# Mutating a nanobody against a histidine phosphatase family protein

The target is a histidine phosphatase family protein from Betaproteobacteria.

Target sequence: MPAPDVVETIVMVRHGEKPMQGLGQLNCQGLNRSLALPKVLQRLYGKPDVIIAPNPAILKSDLGRSYAYVRPLATIEPTAIVNGMPVEVTLGYDDRDGLVDRLLASDLQGKTVYVAWEHRIAEQVAKTLMKRLGTSEDVVPRWGGGDYDSIYVVRVTGVTGQTRTARFAHDHQHLDGVSTRCP

Starting nanobody, numbered sequentially rather than by an antibody scheme: QVQLVESGGGLAQAGGSLRLSCAASGRTFIIYRYAWFRQPPGKEREFVAAGSGYGGTTYYADSVKGRFTISRDNAKNTVYLQMNSLKPEDTAVYYCAAKLGGFSRDPEDYDYWGQGTQVTVSS

Folding the sequences together gives this model.
Amino acid sequence: MPAPDVVETIVMVRHGEKPMQGLGQLNCQGLNRSLALPKVLQRLYGKPDVIIAPNPAILKSDLGRSYAYVRPLATIEPTAIVNGMPVEVTLGYDDRDGLVDRLLASDLQGKTVYVAWEHRIAEQVAKTLMKRLGTSEDVVPRWGGGDYDSIYVVRVTGVTGQTRTARFAHDHQHLDGVSTRCP
Amino acid sequence: QVQLVESGGGLAQAGGSLRLSCAASGRTFIIYRYAWFRQPPGKEREFVAAGSGYGGTTYYADSVKGRFTISRDNAKNTVYLQMNSLKPEDTAVYYCAAKLGGFSRDPEDYDYWGQGTQVTVSS
Repeated sequence: MPAPDVVETIVMVRHGEKPMQGLGQLNCQGLNRSLALPKVLQRLYGKPDVIIAPNPAILKSDLGRSYAYVRPLATIEPTAIVNGMPVEVTLGYDDRDGLVDRLLASDLQGKTVYVAWEHRIAEQVAKTLMKRLGTSEDVVPRWGGGDYDSIYVVRVTGVTGQTRTARFAHDHQHLDGVSTRCP
Repeated sequence: QVQLVESGGGLAQAGGSLRLSCAASGRTFIIYRYAWFRQPPGKEREFVAAGSGYGGTTYYADSVKGRFTISRDNAKNTVYLQMNSLKPEDTAVYYCAAKLGGFSRDPEDYDYWGQGTQVTVSS
């Protein structure tokens, strides 16, 4: 039988729900989603090898004011803590090309990578991965502004120096029903 | 803060090659986007090349595409500009610059700059 292919699994979630004021933070519903997220991700994808979120020092504008962009990091921190892992925060939320390049780096080949990000950039990253690896970006749906529940999954087969391919899957957290009350 | 020091400039013949280096300070190297700019005699500073922190994605001014290659060595905290097929119009002071966040061709978006290194290409 042929040897199994090397497959990297890239799991992208959006940050949790935000307050009306933005603040670069979660609201209480977003916090509750974040606290529930580790069990969902473990069940679907197992333990990650790497967890990535944006560098909070790259400020995000909310309602005309700029804030440390903690929201995606806060979303994935319960997952990182439960797994006993650091979060890689080297790239600003707006660095689409940097994130694509990071996800295709040779040290991530065959790994499970969790990414918590802003939804527009996450969608663009997924599309760029598909296009760069020779697959139609049209398989990646639009990530709507009210959608906190989607999980975009890109599986990259192969290693640097060979033709690599990508498959896209659209999964869901099923966490839209979490409480809006603070824990 | 990051501090940047360029080296590798000098005199070259047309058609020749030079390799510029930009040494960056500290363990914060990976979080910055690095770019090369140049200032030809009597002209404004212009974009030359930029790359991501992880390799792969690169950007070039049209005038240098195919001749110049930007790269980086994260273990040495160093960014390189390999300049091949040099032309007299490549004569300029070359600057390394750094910013947080995504790609930009605009020098005003870069917060940290080296001192510059002179490149002179004779006919």

All structures and binding effects described here are computed predictions, not laboratory measurements.

## Y54R

If you try Y54R in the binder, what would you expect for binding?

Result: A predicted decline. Y54, in the binder's CDR2 loop, hydrogen-bonds to target E88 and T90 and rests against L91, D101 and R102. Arginine might seem suited to the acidic neighbors, but it cannot be placed with confidence, suggesting that the aromatic ring and its hydroxyl matter more than added charge. The starting sequence remains the working design.

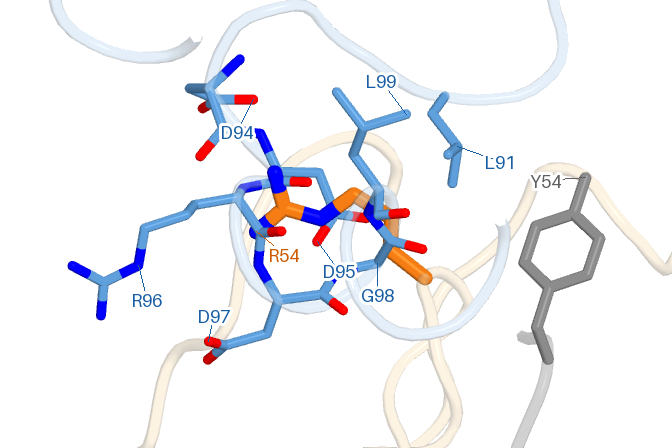
Y54R laid onto the earlier pose, with the old side chain gray, the new one orange and target residues, including L91, D95 and G98, blue. Each close-up shows one of several predicted models, with close polar atoms joined by dashes; only those that persist from model to model count as bonds in the text.

## S52N and T57Y

Is binding impaired by S52N with T57Y?

Result: Yes, it is predicted to suffer, and neither is kept. In CDR2, S52 hydrogen-bonds to target D101, while T57 lies against target D97 and hydrogen-bonds to D101 and R132. The candidate has no reliable pose; larger side chains may fit poorly against this helical surface.

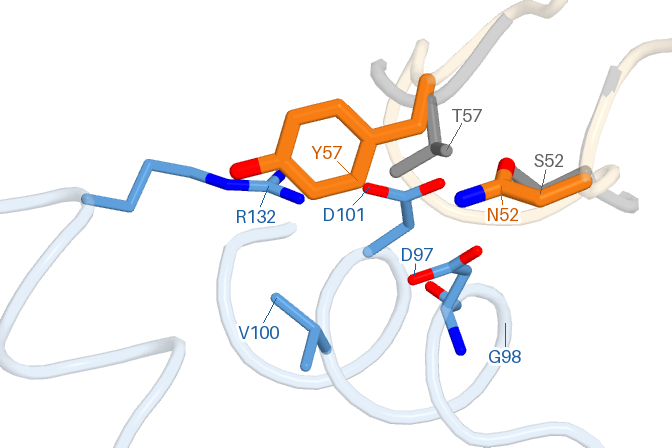
S52N and T57Y overlaid on the earlier pose, near target D97, D101 and R132.

## Y54L and L100F

Would Y54L with L100F hurt the binder's grip?

Result: Yes, modelled binding weakens, so both are dropped. Leucine lacks the hydroxyl that Y54 offers target E88 and T90, while phenylalanine enlarges the CDR3 side chain touching target I58. With the new contacts uncertain, either mutation could be responsible.

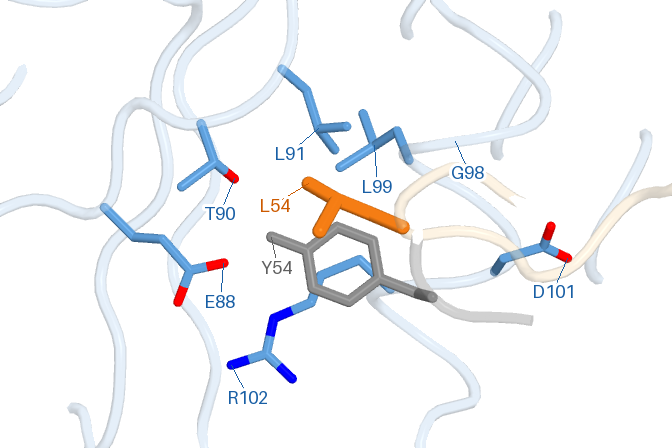
Y54L on the earlier pose, beside target E88, T90, L91 and R102.

## R33K and T57I

Is the interaction likely to be reinforced by R33K with T57I?

Result: No, it is predicted to be undermined. R33 in CDR1 forms a salt bridge with target D95, and lysine keeps the charge with less reach. Isoleucine removes T57's hydroxyl beside target D101. Both are plausible costs, though no dependable pose emerges. The working design stands.

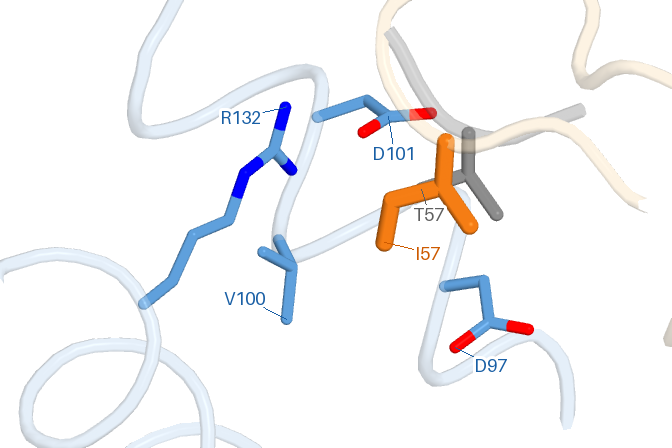
T57I beside target D97, D101 and R132.

## G53P and G102A

What would you anticipate from G53P together with G102A?

Result: A predicted improvement, and both join the working design. G53 in CDR2 has no consistent contact, whereas proline nestles against target L91. In CDR3, G102's backbone hydrogen bond to target D94 gives way to alanine packing against D94 and D95. Binder Y54 also gains packing against target T90.

Replacing glycines may fill small gaps and stiffen the loops, although neither mutation can take the credit alone.

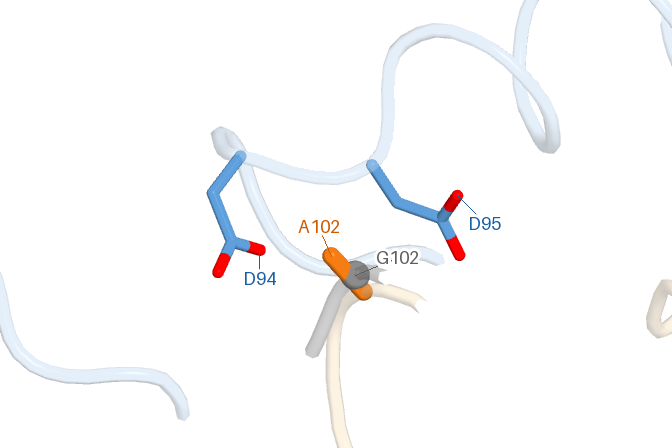
G102A beside target D94 and D95.

## I30R and G56L

Do I30R and G56L impair binding?

Result: Yes, severely, by prediction, and both are discarded. I30 in CDR1 leans on target T90, and G56 in CDR2 only grazes target D101. The candidate's placement is unresolved, but arginine may spoil a nonpolar contact, and leucine may crowd the target helix.

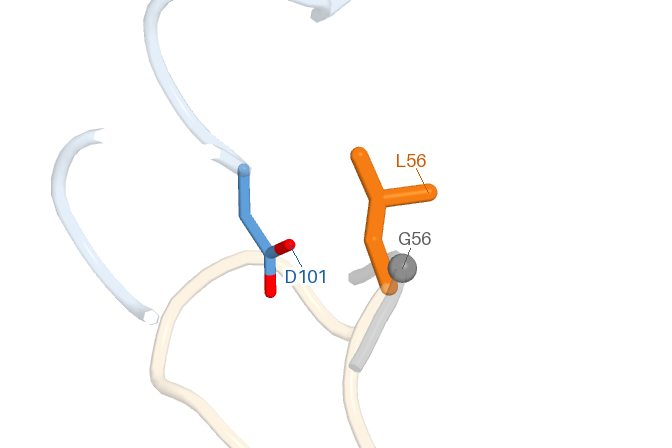
G56L next to target D101.

## R33H and T57Q

Would R33H with T57Q loosen the binder's hold?

Result: Yes, computed binding is far weaker, so neither stays. Histidine is shorter than arginine and usually neutral, making it an unlikely substitute in the salt bridge to target D95. Glutamine is polar but may be too long for T57's spot against target D97 and D101. No trustworthy pose confirms either idea.

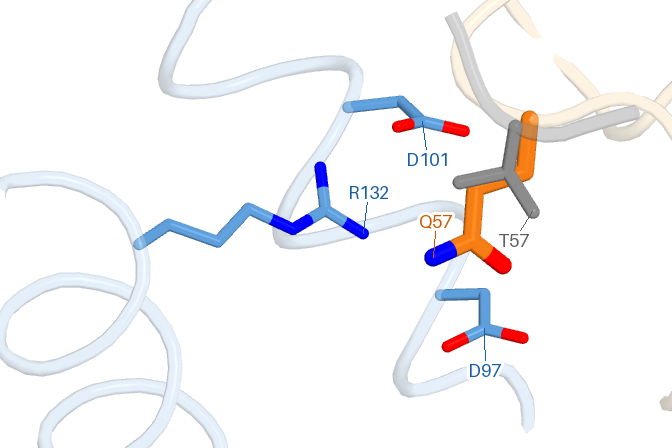
T57Q superimposed on the earlier pose, with target D97, D101 and R132.

## S52Y and G101K

Are S52Y and G101K likely to strengthen the interaction?

Result: No, they are expected to undermine it badly, and both are set aside. Tyrosine puts a bulky ring where serine hydrogen-bonds to target D101. Binder G101, in CDR3, just brushes target I58, D94 and D95. Lysine could complement those aspartates, but the candidate finds no clear pose, perhaps because one or both sites lack room.

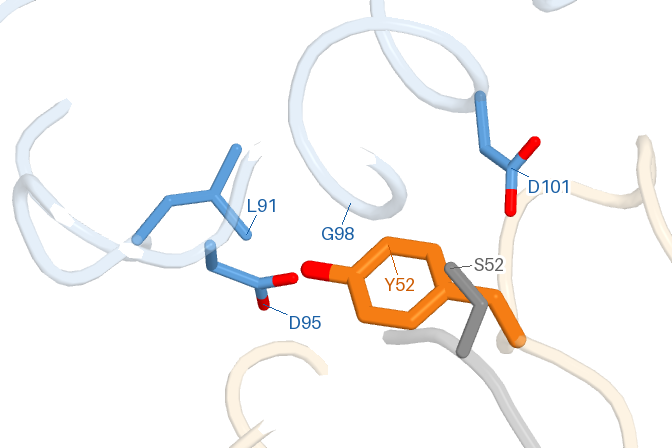
S52Y among target L91, D95, G98 and D101.

## D106N

If you try D106N, what should happen to binding?

Result: Essentially no predicted change. Neither aspartate nor asparagine makes a lasting target contact at this CDR3 position, which probably explains why the charge matters little. The working design keeps D106.

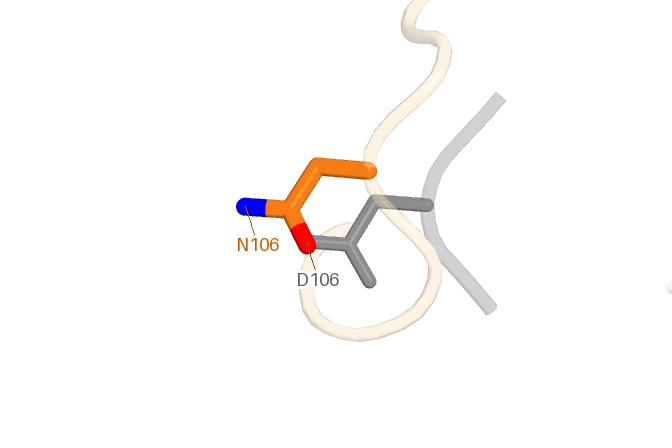
D106N, with no target residue close enough to draw.

## L100M and D109E

Is binding impaired by L100M with D109E?

Result: Not at all; it is predicted to be enhanced, and both CDR3 mutations are carried forward. Methionine touches target I58 just as leucine does, and binder position 109 has no steady contact before or after. Flexible methionine might fit more comfortably, but the contacts neither explain the gain nor show which mutation supplies it.

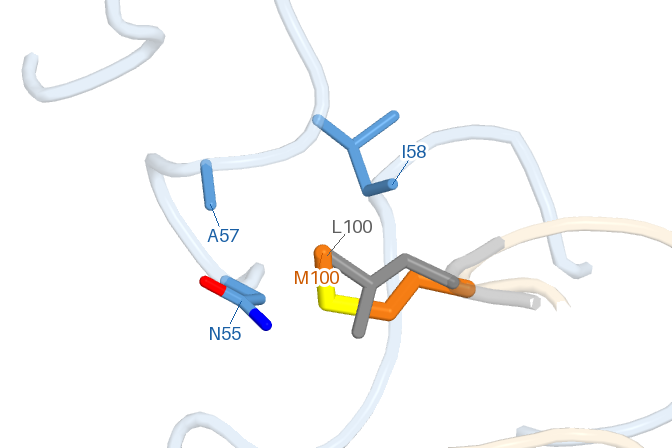
L100M near target N55, A57 and I58.

## Y54N

Would Y54N hurt the binder's grip on the target?

Result: Yes, modelled binding weakens sharply, so tyrosine stays. In the working design it hydrogen-bonds to target E88 and T90 and sits against T90, L91 and R102. Asparagine can also form hydrogen bonds, yet yields no convincing pose. As with arginine, polarity apparently cannot replace tyrosine's shape.

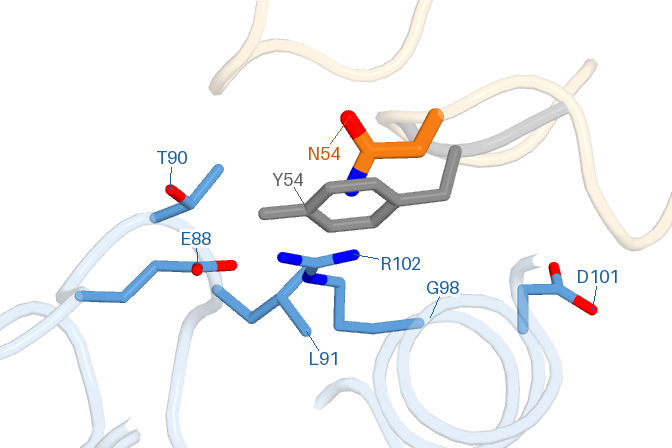
Y54N placed on the earlier pose, near target E88, T90, L91 and R102.

## Y34T

Is the interaction likely to be reinforced by Y34T?

Result: Yes, it is predicted to be reinforced, and T34 enters the working design. Neither side chain consistently touches the target, so contacts do not explain this gain. The smaller residue might change how CDR1 sits, including neighboring R33, but that is conjecture.

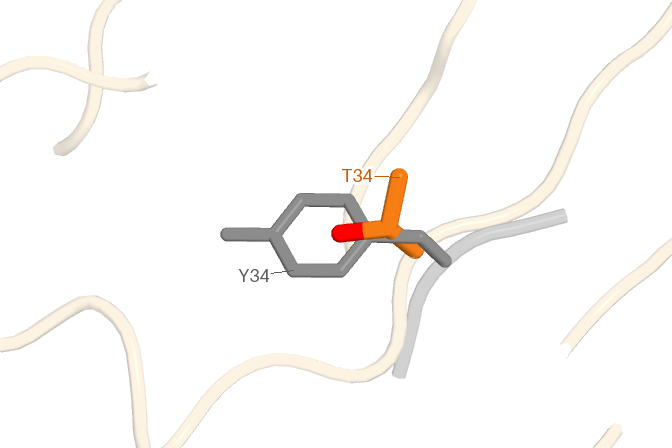
Y34T, with no target residue within drawing range.

## Y54Q and T57S

What outcome would you expect from Y54Q with T57S?

Result: A large predicted decline, and neither is adopted. Glutamine gives up the ring that lies against target T90, L91 and R102. Serine retains a hydroxyl that could reach target D101, but loses a methyl group that may help packing against D97. The new contacts are uncertain. Earlier candidates cast suspicion on Y54Q, without clearing T57S.

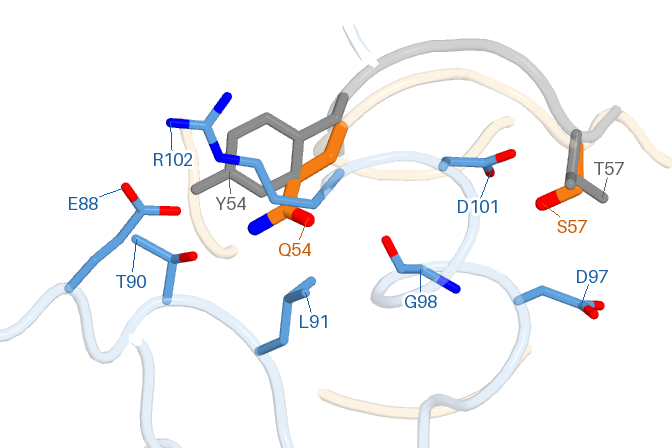
Y54Q and T57S on the earlier pose, with target E88, T90, D97 and D101.

## R33K and Y54I

Does binding suffer with R33K and Y54I?

Result: Yes, predicted binding falls steeply, leaving the working design unchanged. Lysine shortens the partner of target D95, while isoleucine has no hydroxyl for target E88 and T90. Both sites may be disturbed, though the pose is too uncertain to tell.

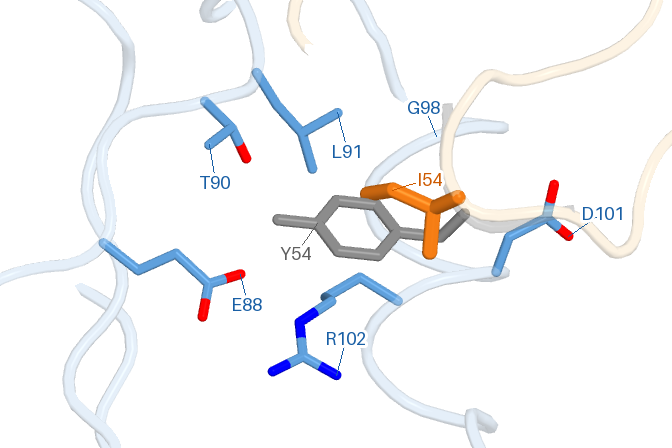
Y54I among target E88, T90, L91 and R102.

## I30L and G55H

Would I30L with G55H weaken the binder's hold?

Result: Yes, the computed hold is much weaker, and both are left behind. Leucine changes the branching of the side chain resting on target T90. Histidine replaces a CDR2 glycine that only skims target D101. No firm pose results; losing a glycine may strain the loop, but I30L could also contribute.

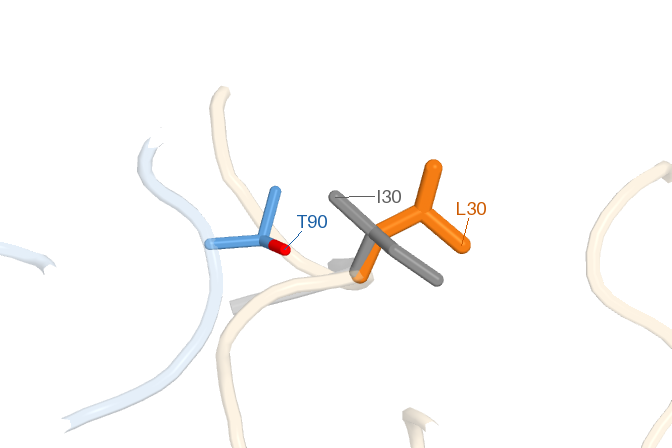
I30L laid onto the earlier pose, beside target T90.

## What this target wants from a binder

The best design carries Y34T, G53P, L100M, G102A and D109E. It is predicted to bind far better than the starting nanobody, with moderate confidence in the modelled interface.

Final sequence: QVQLVESGGGLAQAGGSLRLSCAASGRTFIIYRTAWFRQPPGKEREFVAAGSPYGGTTYYADSVKGRFTISRDNAKNTVYLQMNSLKPEDTAVYYCAAKMGAFSRDPEEYDYWGQGTQVTVSS

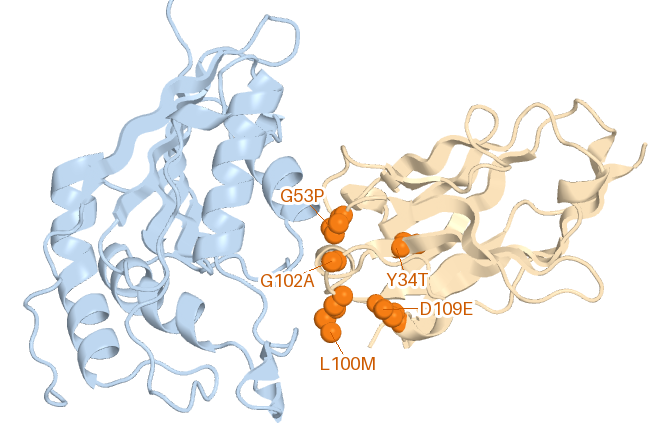
The final complex, with the target pale blue, the binder pale orange and side chains that differ from the start as orange spheres.

Most clearly, the predictions favor tyrosine at binder position 54, hydrogen-bonding to target E88 and T90 while packing against T90, L91 and R102. Along the target helix they favor hydroxyl groups: compact S52 and T57 for target D101, and Y59 for target D97. Binder R33 supplies a long, positive partner for target D95.

Around these, the favored design presents nonpolar side chains to the target's loops: I30 and I31 meet target T90, P53 meets target L91, and M100 meets target I58. A102 touches target D94 and, in the final model, also hydrogen-bonds to it through the backbone. T34 shows that a position without steady contact can still improve predicted binding.

The predictions argue against replacing Y54. They also discourage changing I30, R33 or T57, or adding bulk at binder S52, G55, G56 or G101, though those warnings rest on paired mutations whose separate effects are unknown.